Interviewer: A phenylalanine on a target helix sits amid a cluster of binder side chains. Which proteins meet there?

Designer: The target is an SCP2 domain-containing protein from Candidatus Marsarchaeota group 2, paired with a 72-residue minibinder. All structures and binding effects here are computed, not measured.

Interviewer: The target sequence is: MFKSCIVNFLDCGVILLSMDSPFEILSELVGKAAQNTRLKEKTKDWNKVFQFRPTDSDPFYLVIKGGEVKLEKGSAPNAVATIIMPAGDMVQLFRGQLDAVQAFFSGKLKVEGNMFEAQSLQSLIEATR

The starting binder, our first template, is: SELEEAIREVAGEPGYAKQQFALAVARELERRGRSLRASKRRIRRYYRMFRRRYGAPSPAMRRLYRLFMRLQ

The two are predicted to dock like this:
Amino acid sequence: MFKSCIVNFLDCGVILLSMDSPFEILSELVGKAAQNTRLKEKTKDWNKVFQFRPTDSDPFYLVIKGGEVKLEKGSAPNAVATIIMPAGDMVQLFRGQLDAVQAFFSGKLKVEGNMFEAQSLQSLIEATR
Amino acid sequence: SELEEAIREVAGEPGYAKQQFALAVARELERRGRSLRASKRRIRRYYRMFRRRYGAPSPAMRRLYRLFMRLQ
């Protein structure tokens, strides 16, 4: 209804601040994954938690269990891997604009926990786009 | 195969950087959604970045790199 007016008003000053939430971008991917039968079948035996810690914004985590994917704010006690990087880089990673391996070797992306699990998550995200 | 053994050898070495390189090579072998030439360019780039940040690759890692680059 009023989207074009608000977007026009905000484009000049706020667009740089509001379009770079890694939580929101990942939420969009979760929505796509929920409609993807192949990904559900691929992950039907999973029971895994992946923690994301942007260095400059609030943490969040992804629960993948029984073919379902759920995104939560905060920190989880049982993450198999934790991905740590600046929020802006994380947005680019989720959008496919940043190569995860290059980010790792350049020091932008740090992984704590199981590297094999982090790689399996990377593959799943790539398949969801 | 000899390449698969090399991947496992590097992945078994201590250090996340070597594990990440081995997994990147494995991904390029399994997902071959791009040409072999493009995959070689990506692996060559990762290898150079590894060297720049972490220093000399281990003997196992150098062998893995050579085996991948010889693929036809």

Binder Phe21, in helix 2, only grazes that phenylalanine, target Phe105. Does Phe21Trp compromise predicted binding?

Designer: Yes, severely. Tryptophan rests against Phe105, but binder Arg45 loses target Gln102. The larger ring may disturb the surrounding fit.

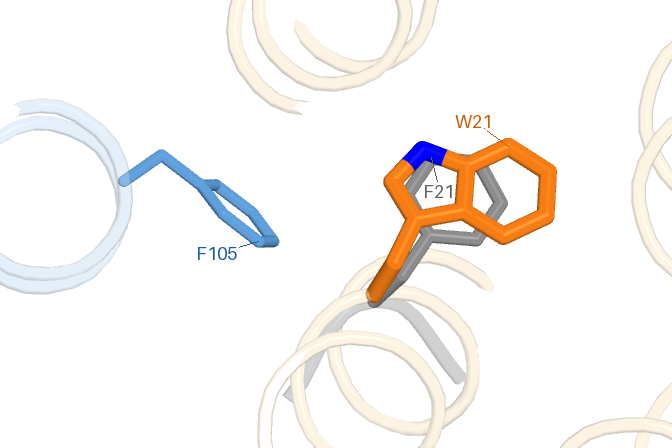
Phe21Trp beside target Phe105, with the old side chain gray, the new one orange and target residues blue. Each close-up shows one of several predicted models, with close polar atoms joined by dashes; the description keeps to bonds found in a majority of the models.

Interviewer: What does a smaller residue there, Phe21Val, do to modelled affinity?

Designer: It lowers it sharply, leaving no reliable pose. Since both larger and smaller residues fare badly, phenylalanine may support the binder's own shape.

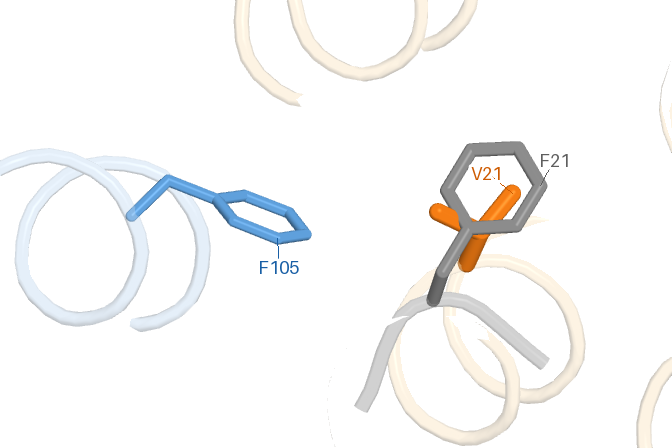
Phe21Val beside target Phe105.

Interviewer: Binder Gln20, in helix 2, lies against target Val101, Phe104, Phe105 and Met115. How does Gln20Gly rank against the template?

Designer: Far below it in predicted binding, with its placement uncertain. Glycine probably leaves this hydrophobic patch uncovered and loosens the helix.

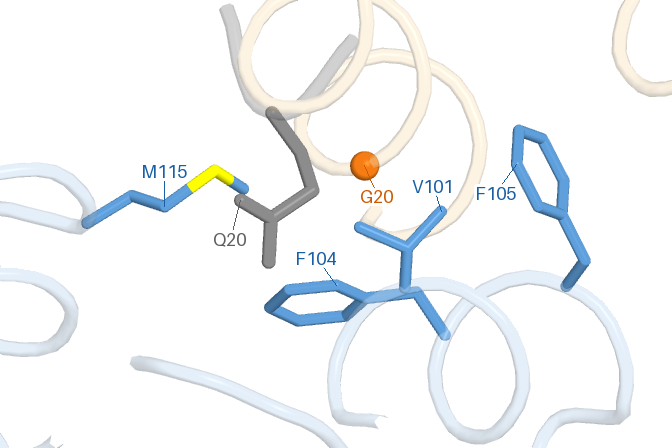
Gln20Gly with target Val101, Phe104, Phe105 and Met115.

Interviewer: A turn along, binder Leu23 touches target Met115, Phe116 and Gln119. Is binding gained or reduced with Leu23Met?

Designer: Reduced, in the prediction. Methionine keeps the same partners, so the contacts don't explain the drop.

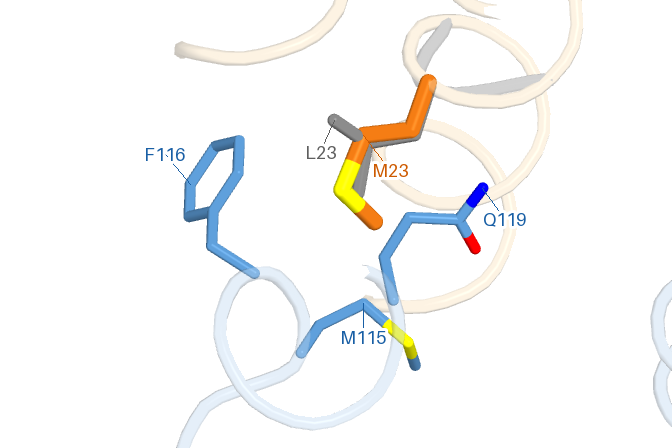
Leu23Met with target Met115, Phe116 and Gln119.

Interviewer: In helix 3, binder Tyr46 hydrogen-bonds to target Asp99 and touches Val101, Gln102 and Phe105. Binder Met49 meets target Gln102, Phe105 and Ser106. Does Tyr46Ile with Met49Arg weaken or strengthen the association?

Designer: It is predicted to weaken it greatly, and no dependable pose emerges. Losing a hydroxyl or adding charge beside Phe105 could each hurt, but this variant cannot separate them.

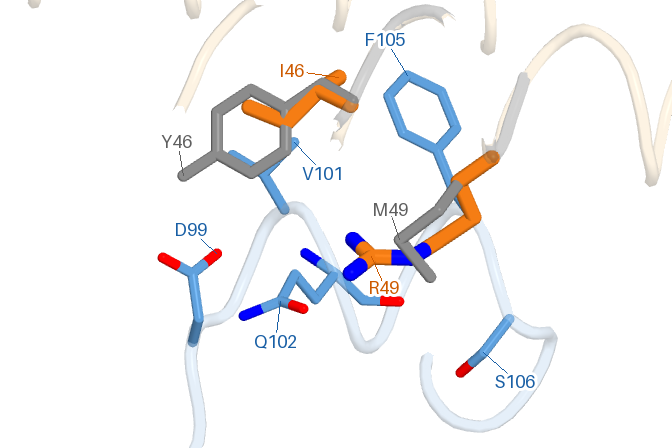
Tyr46Ile and Met49Arg laid onto the template's pose, with target Asp99, Val101, Gln102, Phe105 and Ser106.

Interviewer: Binder Gln19, in helix 2, brushes target Met115 and Phe116. Does Gln19Ile compromise modelled binding?

Designer: Yes, badly. Isoleucine only skims Phe116, while binder Gln20, Arg42 and Arg53 lose target Val101, Asp99 and Phe105, respectively. Such scattered losses suggest that the binder shifts.

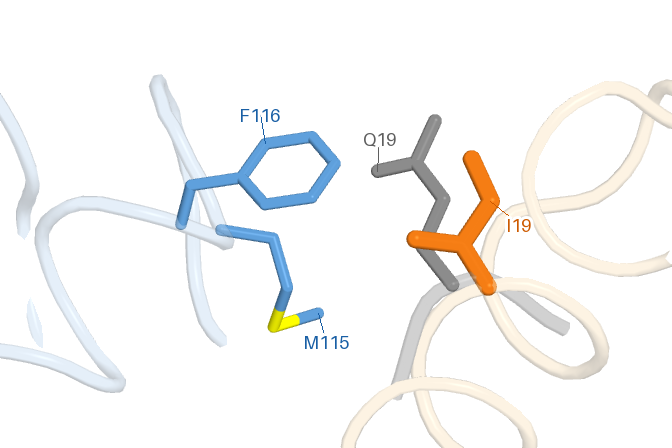
Gln19Ile with target Met115 and Phe116.

Interviewer: Binder Ala24, also in helix 2, sits against target Val101. What does Ala24Ile do to affinity?

Designer: Predicted affinity falls steeply, and the pose is unresolved. There is probably too little room for a branched side chain.

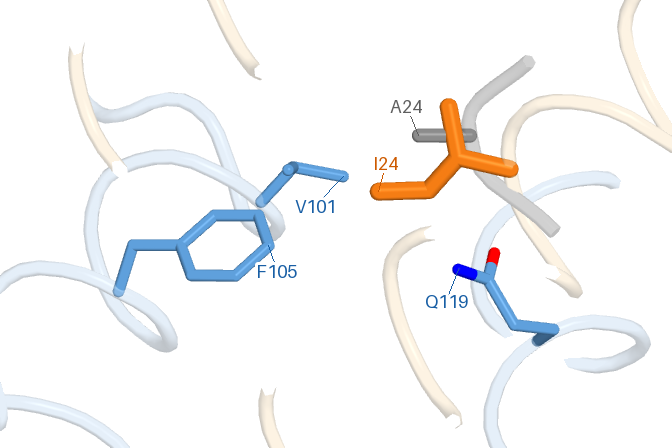
Ala24Ile with target Val101, Phe105 and Gln119.

Interviewer: Binder Tyr16, in helix 2, touches target Phe104 and Met115 and hydrogen-bonds to the Gly113 backbone. Binder Arg53, in helix 3, meets target Phe105 and Ser106. Where does Tyr16Ser with Arg53Gln rank?

Designer: Below the template in computed binding. Serine barely reaches Phe104 and Met115, and glutamine barely reaches Phe105. Shorter reach may be the cause, though neither swap is isolated.

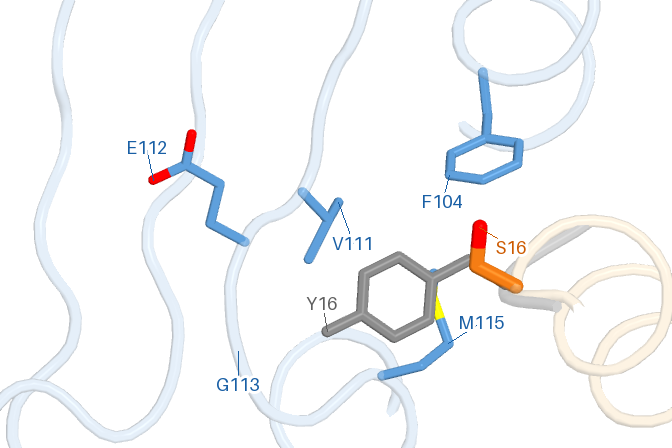
Tyr16Ser with target Phe104, Gly113, Met115 and neighbours.

Interviewer: Back to binder Leu23, against target Met115, Phe116 and Gln119. Is predicted binding gained or reduced with Leu23Trp?

Designer: Greatly reduced, with no trustworthy pose. The double ring is likely too bulky for leucine's place.

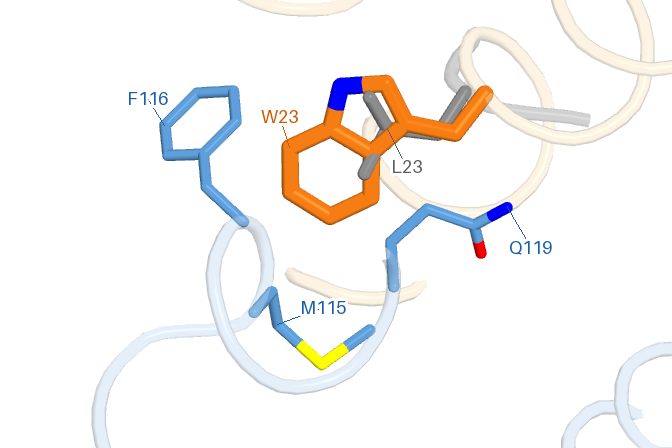
Leu23Trp with target Met115, Phe116 and Gln119.

Interviewer: Binder Gln20 still faces the hydrophobic patch around target Val101 and Phe104. Does Gln20Leu weaken or strengthen the modelled association?

Designer: It strengthens it, and this variant becomes the template. Leucine contacts target Val101, Phe104, Met115 and Gln119, although binder Ala24 loses Val101. A nonpolar side chain probably suits this patch better than an amide that must shed water.

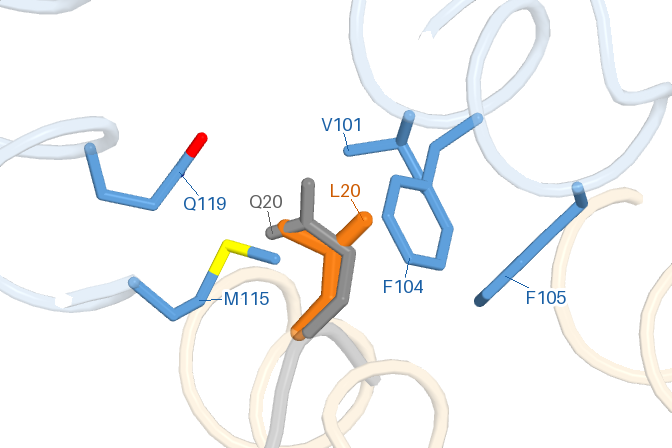
Gln20Leu with target Val101, Phe104, Phe105, Met115 and Gln119.

Interviewer: Binder Gly15, in a loop, and Ser39, in helix 3, make no lasting target contact. Does Gly15Ser with Ser39Ala compromise binding?

Designer: No, it's a predicted improvement, and both swaps join the template. Neither new residue steadily touches the target. Binder Ala11 gains contact with target Phe116 and binder Arg45 hydrogen-bonds to target Gln102, while binder Arg42 loses its salt bridge to target Asp99. A stiffer loop or steadier helix could be responsible.

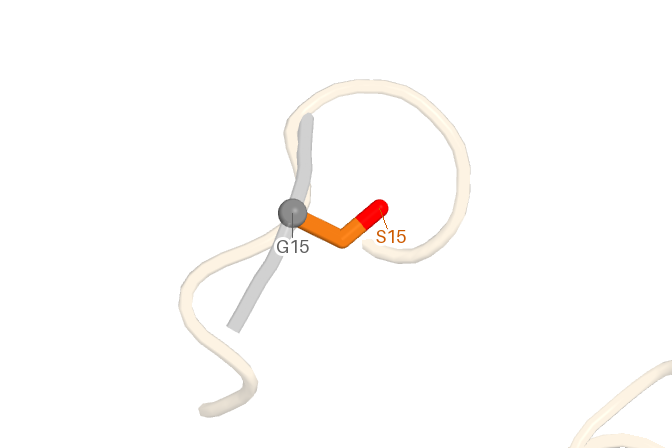
Gly15Ser, with no target residue near enough to draw.

Interviewer: Binder Leu20 now rests on target Val101, Phe104 and Met115. What does Leu20Glu do to expected affinity?

Designer: It lowers it drastically, and the binder has no settled placement. Burying a charge among those nonpolar groups is probably costly.

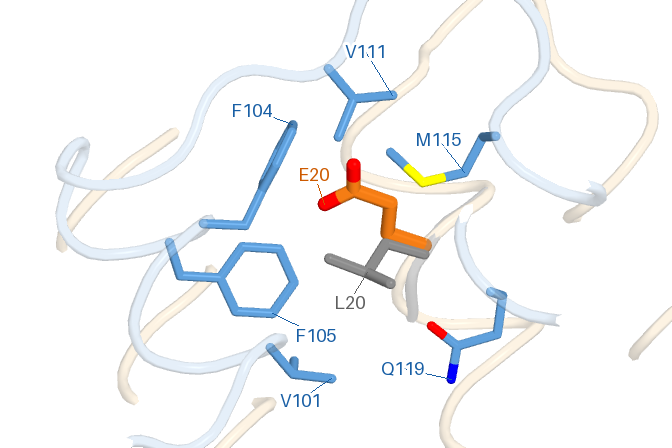
Leu20Glu laid onto the template's pose, with target Val101, Phe104, Met115 and neighbours.

Interviewer: Binder Tyr54, in helix 3, leans on target Phe105. How should Tyr54Phe be ranked?

Designer: Below the template in predicted binding. The ring still meets Phe105, but binder Arg53 trades its own Phe105 contact for a hydrogen bond to the target's Phe104 backbone. The hydroxyl may help organize this edge, though the contacts leave that unclear.

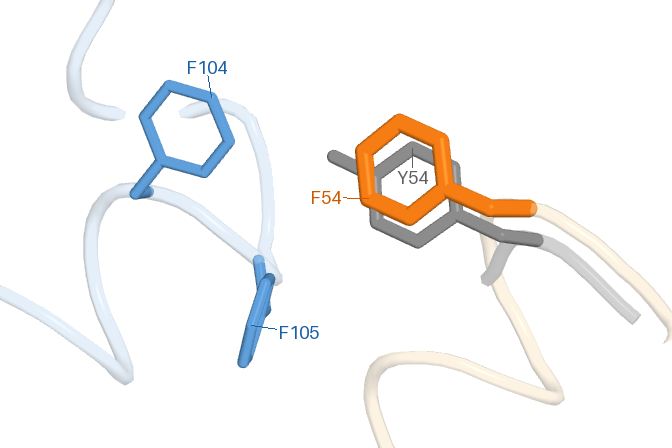
Tyr54Phe with target Phe104 and Phe105.

Interviewer: Binder Arg45, in helix 3, lies against target Gln102 and hydrogen-bonds to it. Is binding gained or reduced with Arg45Tyr?

Designer: Modelled binding is much reduced, and the pose is doubtful. A rigid ring may not fit where flexible arginine does.

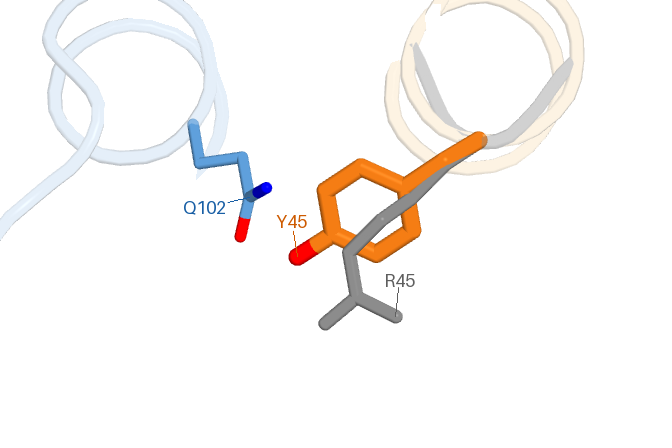
Arg45Tyr laid onto the template's pose, beside target Gln102.

Interviewer: Binder Arg53 touches target Phe105. Does Arg53Ala weaken or strengthen the predicted association?

Designer: Neither, appreciably, so the template keeps arginine. Alanine hardly reaches Phe105, and binder Arg45 loses its hydrogen bond to target Gln102. Neither interaction seems essential here.

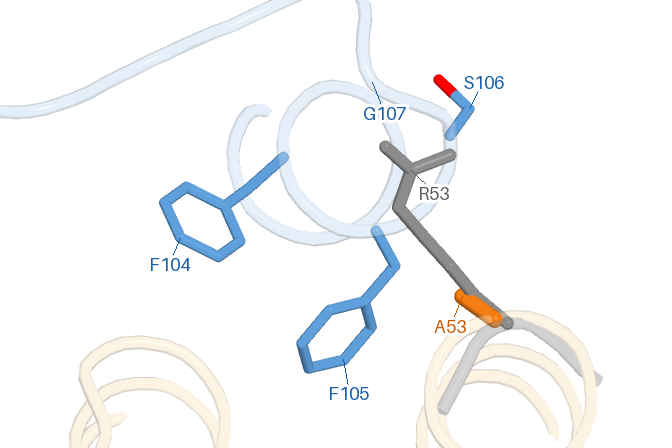
Arg53Ala with target Phe104, Phe105, Ser106 and Gly107.

Interviewer: Binder Leu23 still meets target Met115, Phe116 and Gln119. Does Leu23Trp compromise computed binding on this newer template?

Designer: Yes. Tryptophan contacts target Val101, Gln119 and Gln122 instead. Binder Ala11 and Leu20 lose target Phe116 and Met115, respectively, and binder Tyr16 loses its backbone hydrogen bond. The bulk appears to push them away.

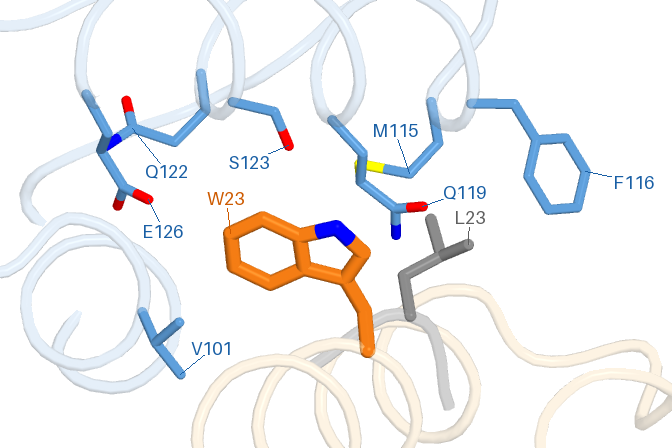
Leu23Trp with target Val101, Met115, Phe116, Gln119, Gln122 and neighbours.

Interviewer: In the template, binder Tyr16 touches target Met115 and hydrogen-bonds to the Gly113 backbone. What does Tyr16Gln do to affinity?

Designer: It raises predicted affinity, making this variant the template. Glutamine keeps Met115 and bonds instead to the backbone of target Val111, in a strand. Its amide may reach the backbone more comfortably than tyrosine's hydroxyl, while serine may be too short.

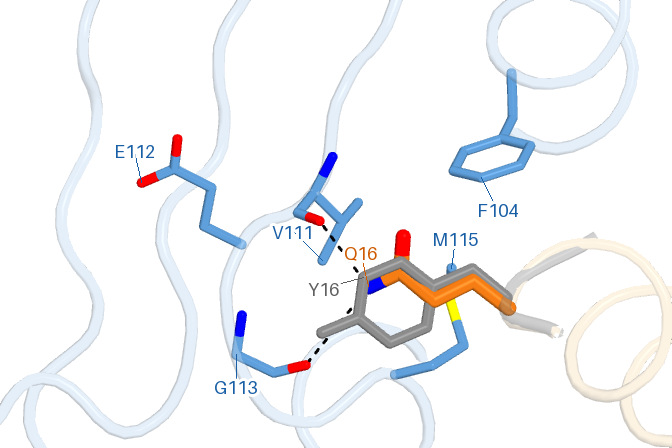
Tyr16Gln with target Val111, Gly113, Met115 and neighbours.

Interviewer: Binder Tyr46 still bonds to target Asp99 and touches Val101, Gln102 and Phe105. How does Tyr46Ile alone rank?

Designer: Far below the template in modelled binding. Isoleucine keeps only Val101 and Phe105. Binder Arg45 loses target Gln102, although binder Arg42 regains its salt bridge to target Asp99. Tyrosine probably suits this mixed surface by supplying both a ring and a hydroxyl.

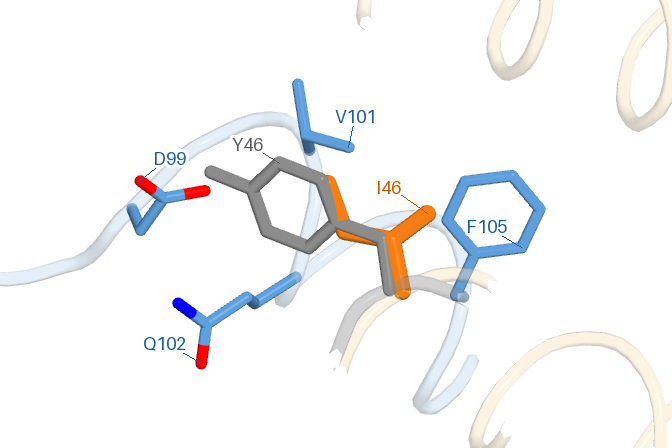
Tyr46Ile with target Asp99, Val101, Gln102 and Phe105.

Interviewer: Which variant ranks best overall?

Designer: The one carrying Gly15Ser, Tyr16Gln, Gln20Leu and Ser39Ala. It is predicted to bind far better than the start, with a confidently modelled interface.

Its sequence is: SELEEAIREVAGEPSQAKQLFALAVARELERRGRSLRAAKRRIRRYYRMFRRRYGAPSPAMRRLYRLFMRLQ

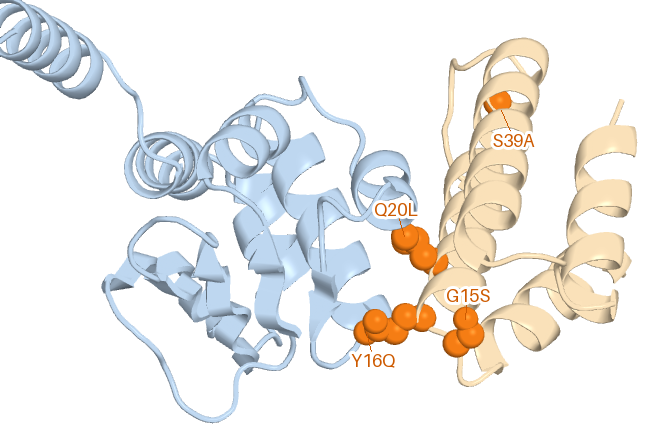
The final complex, with the target pale blue, the binder pale orange and side chains changed from the start as orange spheres.

Interviewer: What does this target want from a binder?

Designer: On binder helix 2, the predictions favor leucines at 20 and 23, covering the target's hydrophobic patch from Val101 and Phe104 to Met115 and Phe116. They also favor glutamine at 16, bonding to the target backbone, and keeping binder Gln19, Phe21 and the small Ala24. Binder Arg27 forms a salt bridge with target Glu126, though no swap tests it.

On helix 3, binder Tyr46, Met49, Phe50 and Tyr54 surround target Phe105. Tyrosine is preferred at 46, where it bonds to target Asp99, and at 54. Arginine suits binder position 45, beside target Gln102, while 53 tolerates alanine. Away from the contacts, binder Ser15 and Ala39 are favored as a pair.

The predictions argue against glycine or negative charge at binder position 20, extra bulk at 21, 23 or 24, valine at 21, methionine at 23, tyrosine at 45, and isoleucine at 19 or 46.